# Side-chain substitutions in a minibinder against a DUF4878 protein

The target was a DUF4878 domain-containing protein from an unclassified Anaerobiospirillum.

Target sequence: MMKFIRNTLTAAALALALTACGEPTQQVCATYIEGIYGNDPAKVMSTFNTNDAAPEKVREVHGKLKLILDEGQKEIAKRGGMDSYEIVDEKRAGNEALVTVKVKFKDGSVDEHQVPLVKVKGKWYVTNM

Starting binder sequence: MLEEAKRKVEEYIKEHPEAGPLAQVFFMGKILPAFDLSEEEFKEAVELYGRLHEEAERERARQ

Predicted complex (target, then binder):
Amino acid sequence: MMKFIRNTLTAAALALALTACGEPTQQVCATYIEGIYGNDPAKVMSTFNTNDAAPEKVREVHGKLKLILDEGQKEIAKRGGMDSYEIVDEKRAGNEALVTVKVKFKDGSVDEHQVPLVKVKGKWYVTNM
Amino acid sequence: MLEEAKRKVEEYIKEHPEAGPLAQVFFMGKILPAFDLSEEEFKEAVELYGRLHEEAERERARQ
Repeated sequence: MMKFIRNTLTAAALALALTACGEPTQQVCATYIEGIYGNDPAKVMSTFNTNDAAPEKVREVHGKLKLILDEGQKEIAKRGGMDSYEIVDEKRAGNEALVTVKVKFKDGSVDEHQVPLVKVKGKWYVTNM
Repeated sequence: MLEEAKRKVEEYIKEHPEAGPLAQVFFMGKILPAFDLSEEEFKEAVELYGRLHEEAERERARQ
């Protein structure tokens, strides 16, 4: 009997593993989505290009990002939280990419959005902030 | 530039009263920073966003 009820946690892990396959743009986008829905400003921040930013500017952006994510959690909570997400399309043009993400919430609603990325010195970053 | 940012928040909510979480994060993360706000001013604009978004949801529910 216990063998039949042990799978409750694997669906979320499998969705993340299956949707975050080898493409760098999709891996960066997955980190960004997981940071937003996990209310993790540091994870979201890790997808931005801060290489040339002064430490004080980085702290300022981090503080503002926390405020944005705290507000966004209200809408996420109203929808019951994220059930799964899927990268459904990617368009590339040189050093620019646009990744389309579809998010399914536990209340059955769906949100779809395009995440713009830029490649700088061989690495991909979200151009959101 | 806080008053300009507040007007932009009002405008965005009128145009996108049904915005989902990703669109909300995009607006607050990409559009709102253009107004060069301090952290306190930014917090005020984000709080205004939250209040107006809830008002817009209640208005839609009544109609």

All structures and effects on binding described here were computed, and none was measured.

## 1. F42->Y

The first trial made the substitution F42->Y in the binder's third helix, where the phenylalanine rested against K64 and I68 of a target helix. The predicted effect was negative, and the starting design remained the parent sequence.

The tyrosine still met K64 but no longer reached I68, and a backbone hydrogen bond between binder L37 and target K64 disappeared. The added hydroxyl was probably hard to accommodate beside the nonpolar I68, shifting the ring away from it.

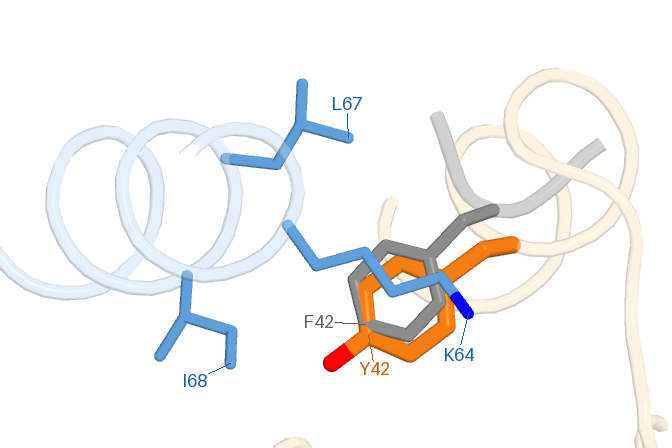
F42->Y near target K64, L67 and I68, with the old side chain in gray, the new one in orange and the target's residues in blue. Dashes in these pictures mark polar contacts in a single prediction; the description keeps to bonds found in a majority of the models.

## 2. H53->K

Further along the third helix, H53->K replaced a histidine that formed a hydrogen bond with target E75. This variant was predicted to bind better and became the parent sequence.

The lysine made only glancing contact with target E75 and K78. Its positive charge may have suited the acidic E75, especially with the binder's own E57 nearby. Elsewhere, binder E18 gained a backbone hydrogen bond to target R79, binder Y49 reached target E71, and binder L22 exchanged target I33 for V101, so the benefit need not have been local.

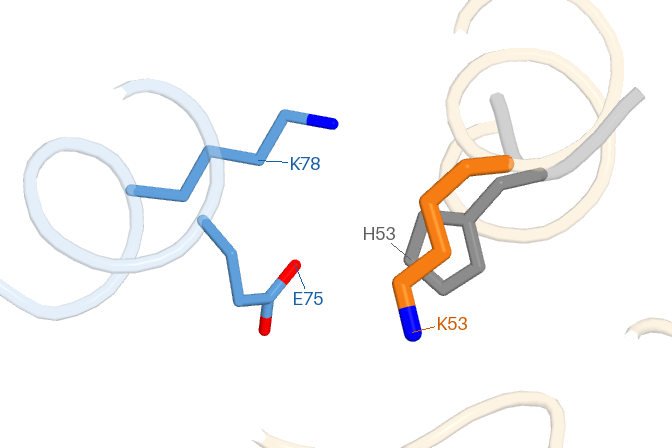
H53->K beside target E75 and K78.

## 3. L22->I, L37->F and Y49->D

Three binder substitutions were combined: L22->I, L37->F and Y49->D. L22, in the second helix, lay against target Y37, V101 and H113. The loop residue L37 made a backbone hydrogen bond to target K64, and Y49, in the third helix, touched target E71. The calculation strongly disfavored the combination, and the parent sequence was retained.

No reliable binding pose emerged, so there were no new contacts to interpret. An aspartate might have been repelled by E71, and a β-branched isoleucine might have fitted poorly in place of leucine, but the loss could not be assigned to any one substitution.

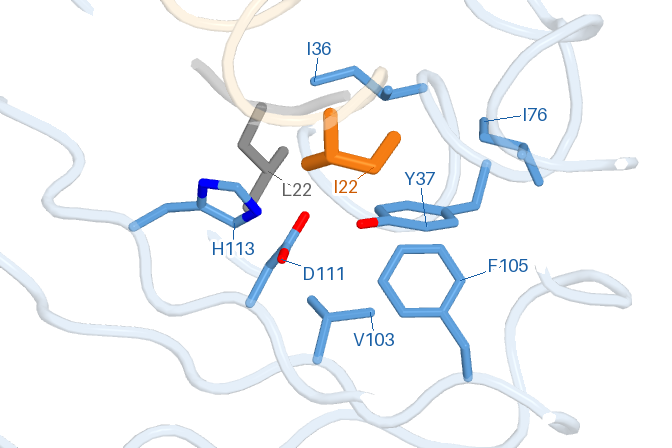
L22->I among target residues including I36, Y37, F105, D111 and H113.

## 4. L32->M and F42->W

This trial paired L32->M, at a second-helix position with no persistent target contact, with F42->W, at the ring lying against target K64 and I68. Together they were predicted to stabilize the complex, and both were carried forward.

The methionine reached target V61 and K64. The tryptophan kept the phenylalanine's contacts, added target L67 and formed a hydrogen bond with the backbone of K64. Binder Q24 and V25 also gained contacts, although those recently made by E18 and Y49 were lost. Both new side chains plausibly covered more of the target helix's nonpolar surface, but this trial did not separate their contributions.

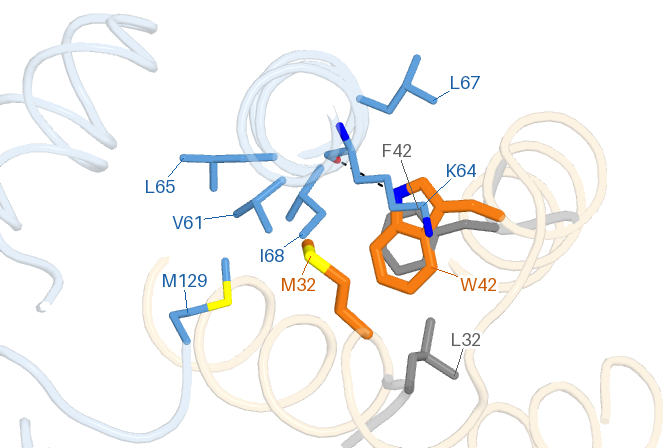
L32->M and F42->W along target V61, K64, L65, L67, I68 and M129.

## 5. F26->M and G29->T

The substitutions F26->M and G29->T both fell in the binder's second helix. F26 touched target P116 and N128, while G29 only grazed target N128 and M129. The pair ranked better and defined the next parent sequence.

M26 lay against target Y32, H113 and P116, and T29 made light contact with target F48, L65, I68 and N128. In addition, binder Q24 formed a hydrogen bond with the backbone of target I68, and binder K53 formed a salt bridge with target E75. A flexible methionine may have followed this surface more closely than a rigid ring, while threonine may have filled space that glycine left empty.

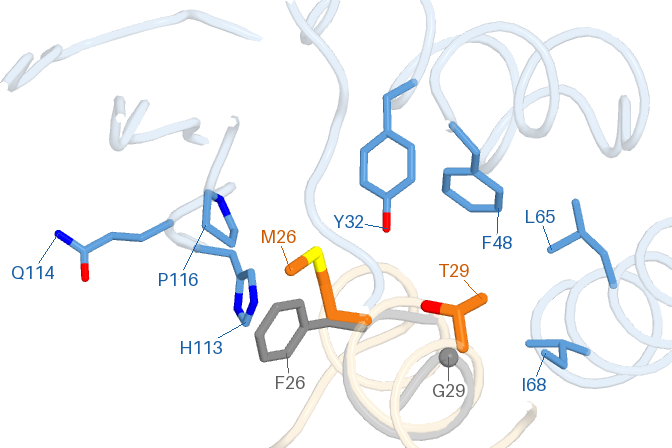
F26->M and G29->T with target Y32, F48, L65, I68, H113 and P116.

## 6. E54->M

In the binder's third helix, E54->M removed a glutamate that formed a salt bridge with target K78. The predicted effect was essentially neutral, and the substitution was not adopted.

The methionine found no lasting partner on the target. Binder L22 regained a contact with target Y37, while binder K43 lost one with target L67. The salt bridge apparently contributed little, as is common for ion pairs exposed to water.

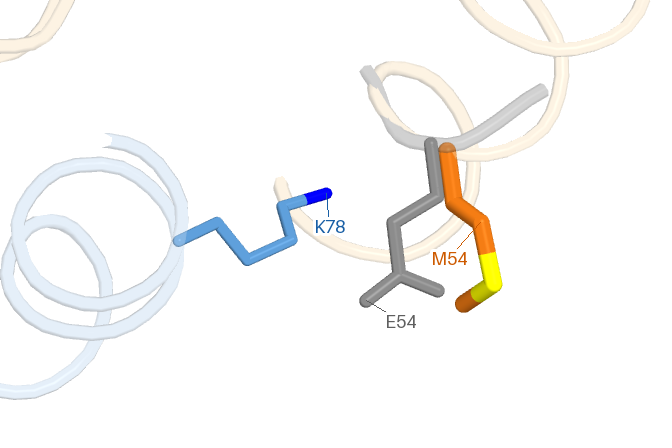
E54->M near target K78.

## 7. M32->L and V46->I

Here M32->L restored the original leucine in place of the methionine touching target V61 and K64. It was accompanied by V46->I in the third helix, where the valine met target I68 and E71. The variant was predicted to bind much worse and was discarded.

L32 again failed to engage the target, whereas I46 kept the valine's contacts and added target L67. Binder Q24 lost its hold on target I68, and binder W42 lost its hydrogen bond to the backbone of target K64. The missing reach of methionine was a plausible cause, although crowding by the larger isoleucine could not be excluded.

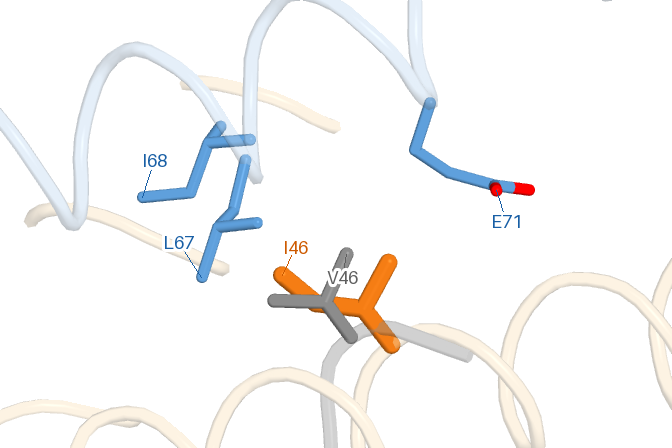
V46->I beside target L67, I68 and E71.

## 8. A19->V, L22->V and M26->L

The trial combined A19->V, L22->V and M26->L. Binder A19, in a loop, only brushed target E75. L22 contacted target I33, H113 and V115, and M26 contacted target Y32, H113 and P116. These substitutions were predicted to destabilize the complex, so the parent sequence stood.

V19 remained marginal, V22 retained only H113, and L26 lost H113. Binder Q24, V25 and M32 each lost an interaction with the target helix as well. The shorter side chains at 22 and 26 probably left this part of the interface less well filled.

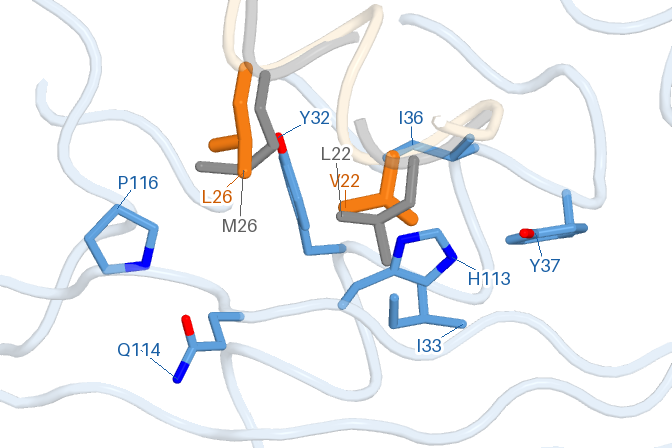
L22->V and M26->L facing target Y32, I33, I36, Y37, H113 and P116.

## 9. E39->L

Near the start of the binder's third helix, E39->L replaced a glutamate that leaned against target L67. The calculation favored the leucine, which joined the parent sequence.

L39 touched both L67 and K64 of the target. A hydrocarbon side chain likely suited the neighboring leucine and the aliphatic stem of the lysine better than a carboxylate did. The salt bridge between binder E54 and target K78 was lost, consistent with its apparent dispensability in trial 6.

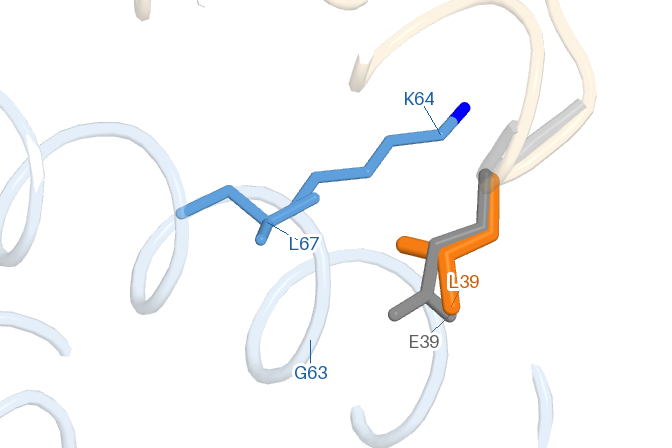
E39->L next to target G63, K64 and L67.

## 10. P21->L, W42->Y and V46->D

The binder next received P21->L, W42->Y and V46->D. P21, early in the second helix, sat against target Y37, E75, I76 and F105. W42 covered target K64, L67 and I68 and bonded to the K64 backbone, while V46 touched target L67, I68 and E71. The predicted effect was strongly negative, and none of the three was kept.

L21 shifted to target I36, Y37, G72 and I76. Y42 lost L67 and the hydrogen bond, and D46 kept only L67. Binder M32 also came away from target V61 and K64. An aspartate between nonpolar residues and the acidic E71 was a likely liability, and tyrosine at 42 had already been disfavored in trial 1, but the individual costs remained unknown.

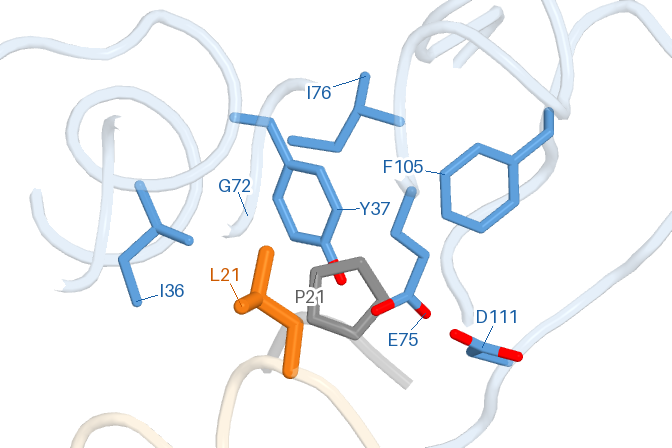
P21->L among target I36, Y37, G72, E75, I76, F105 and D111.

## 11. W42->F

On its own, W42->F exchanged the binder tryptophan, which contacted target K64, L67 and I68 and bonded to the K64 backbone, for the original phenylalanine. It ranked worse, leaving tryptophan in the parent sequence.

F42 touched K64 and I68 but lost L67 and the hydrogen bond, and binder V46 lost target I68. New contacts from binder M26 and L39 evidently did not compensate. The comparison suggested that the larger indole and its NH donor were useful in this background.

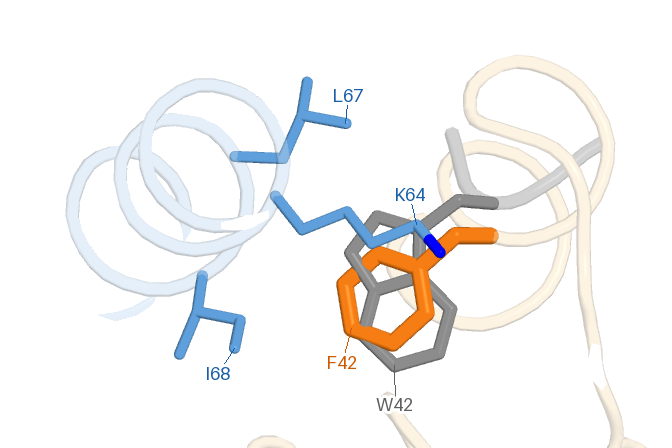
W42->F against target K64, L67 and I68.

## 12. P33->Y, W42->F and R60->L

W42->F appeared again, now with P33->Y in the binder's second helix and R60->L in its third. The tryptophan still engaged target K64, L67 and I68, while neither P33 nor R60 had a stable target contact. This combination was predicted to bind better, and all three substitutions entered the parent sequence.

Binder Y33 reached target F48 and N128, L60 stayed clear of the target, and F42 again touched only K64 and I68. Binder L22 gained a backbone hydrogen bond to target D111 and binder V25 reached target L69, although K53 lost its salt bridge. Since W42->F alone had been disfavored, the gain probably came from the other substitutions. P33->Y was the likelier source, as it added aromatic contact and removed a proline from a helix, but it was not isolated from R60->L.

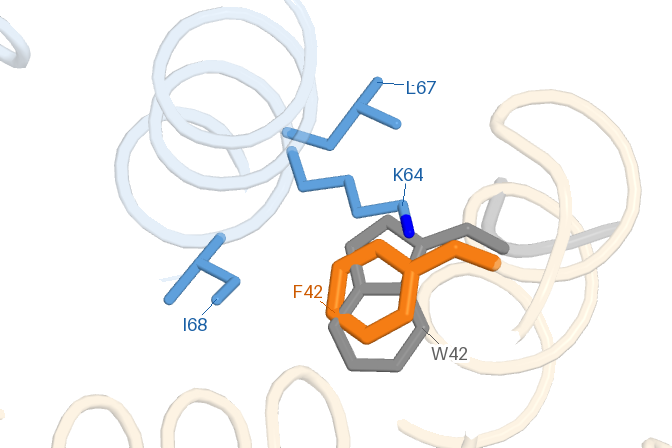
W42->F with target K64, L67 and I68.

## 13. M32->K

The single substitution M32->K altered a binder methionine that by now lay against target V61, K64, L65 and I68. It was predicted to destabilize the complex severely and was rejected.

The lysine retained only K64, and neighboring binder Y33 lost target F48. Although similar in length to methionine, lysine brought a positive charge into a largely nonpolar site next to a target lysine. Length alone therefore seemed insufficient at this position.

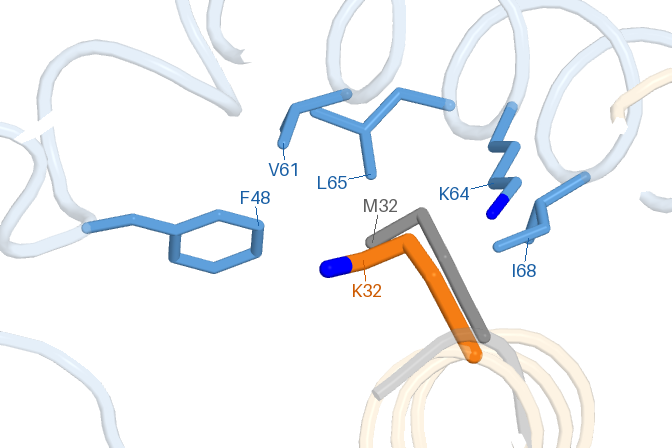
M32->K at the site formed by target F48, V61, K64, L65 and I68.

## 14. M32->V and V46->K

M32->V shortened the same binder side chain, which contacted target V61, K64, L65 and I68, while V46->K replaced the valine touching target L67 and E71. The pair ranked far worse, and the parent sequence was unchanged.

V32 kept V61 and K64 but fell short of L65 and I68. K46 retained L67 and formed a salt bridge with E71, yet binder L39 lost both K64 and L67, and binder L22 lost its hydrogen bond to target D111. The new ion pair apparently could not offset the reduced nonpolar contact, though either substitution could have caused the damage.

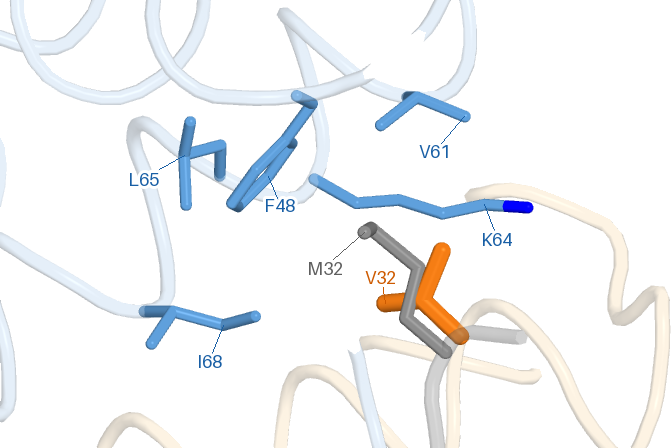
M32->V near target F48, V61, K64, L65 and I68.

## 15. A19->N

In the loop before the binder's second helix, A19->N replaced an alanine that just skimmed target R79. Predicted binding was about the same, so the alanine stayed.

The asparagine made no consistent contact with the target. Position 19 probably lay too far toward the edge of the interface for this substitution to matter.

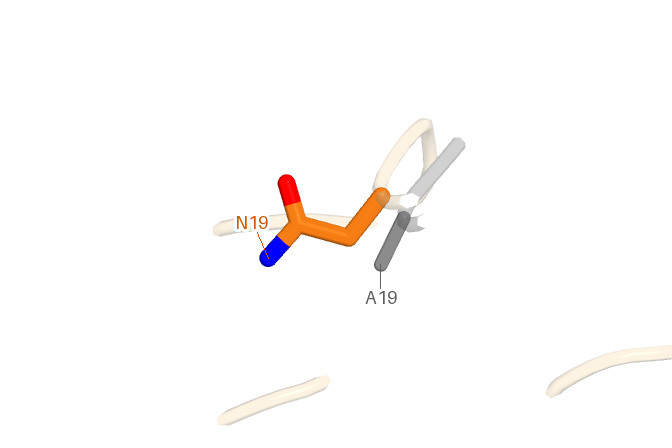
A19->N, with no target residue close enough to be drawn.

## 16. Y33->F

Y33->F removed the hydroxyl from the binder tyrosine that rested on target F48 and N128. The calculation showed no clear preference, and tyrosine was retained.

The phenylalanine preserved both contacts and added target V61. The ring therefore seemed to supply whatever this position contributed, with little need for the hydroxyl.

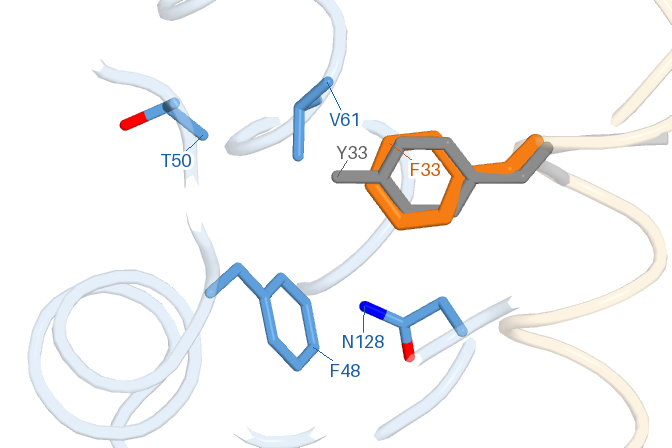
Y33->F beside target F48, T50, V61 and N128.

## The best design and what the target favors

The best design came from trial 12. It differed from the start by F26->M, G29->T, L32->M, P33->Y, E39->L, H53->K and R60->L, with position 42 back at phenylalanine. It was predicted to bind far better than the starting design, and its interface was modelled with confidence.

Final binder sequence: MLEEAKRKVEEYIKEHPEAGPLAQVMFMTKIMYAFDLSLEEFKEAVELYGRLKEEAERELARQ

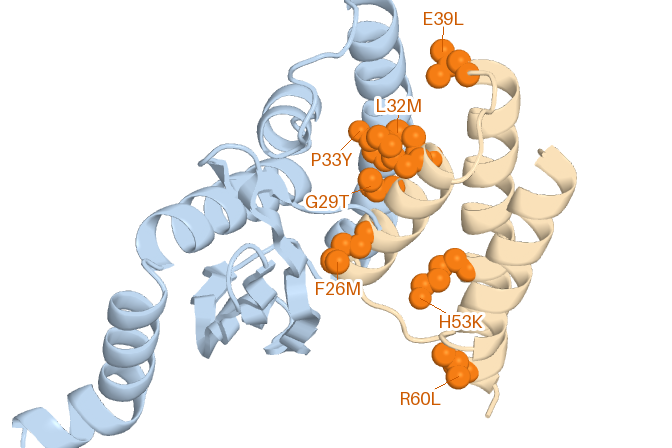
The whole final complex, with the target in pale blue, the binder in pale orange and the side chains that differ from the start as orange spheres.

The predictions favored a mainly nonpolar interface, with the binder's second and third helices meeting along the target helix that bears V61, K64, L65, L67 and I68. Binder position 32 gave the clearest signal in favor of a long, flexible, uncharged side chain: methionine was preferred, and every replacement, alone or in combination, ranked far worse. Position 39 favored leucine over glutamate. At 42, tryptophan ranked above phenylalanine and phenylalanine above tyrosine in single substitutions, although tryptophan was never tried in the final background. Position 33 accepted either tyrosine or phenylalanine against target F48 and N128.

Binder P21, L22, V25, M26 and T29 extended the interface over target residues including Y32, I33, I36, I76, H113 and P116, while binder V46 covered target L67 and E71. Where these positions were varied, it was always alongside other substitutions, so the preference for the final residues was less certain. Toward the edge, the calculation favored lysine at 53 near target E75 and was indifferent to the single substitutions at 19 and 54. The predictions argued against a charge at 32 and, more tentatively, against a charge at 46, shorter side chains at 22, 26 and 32, and giving up nonpolar contact in exchange for a salt bridge.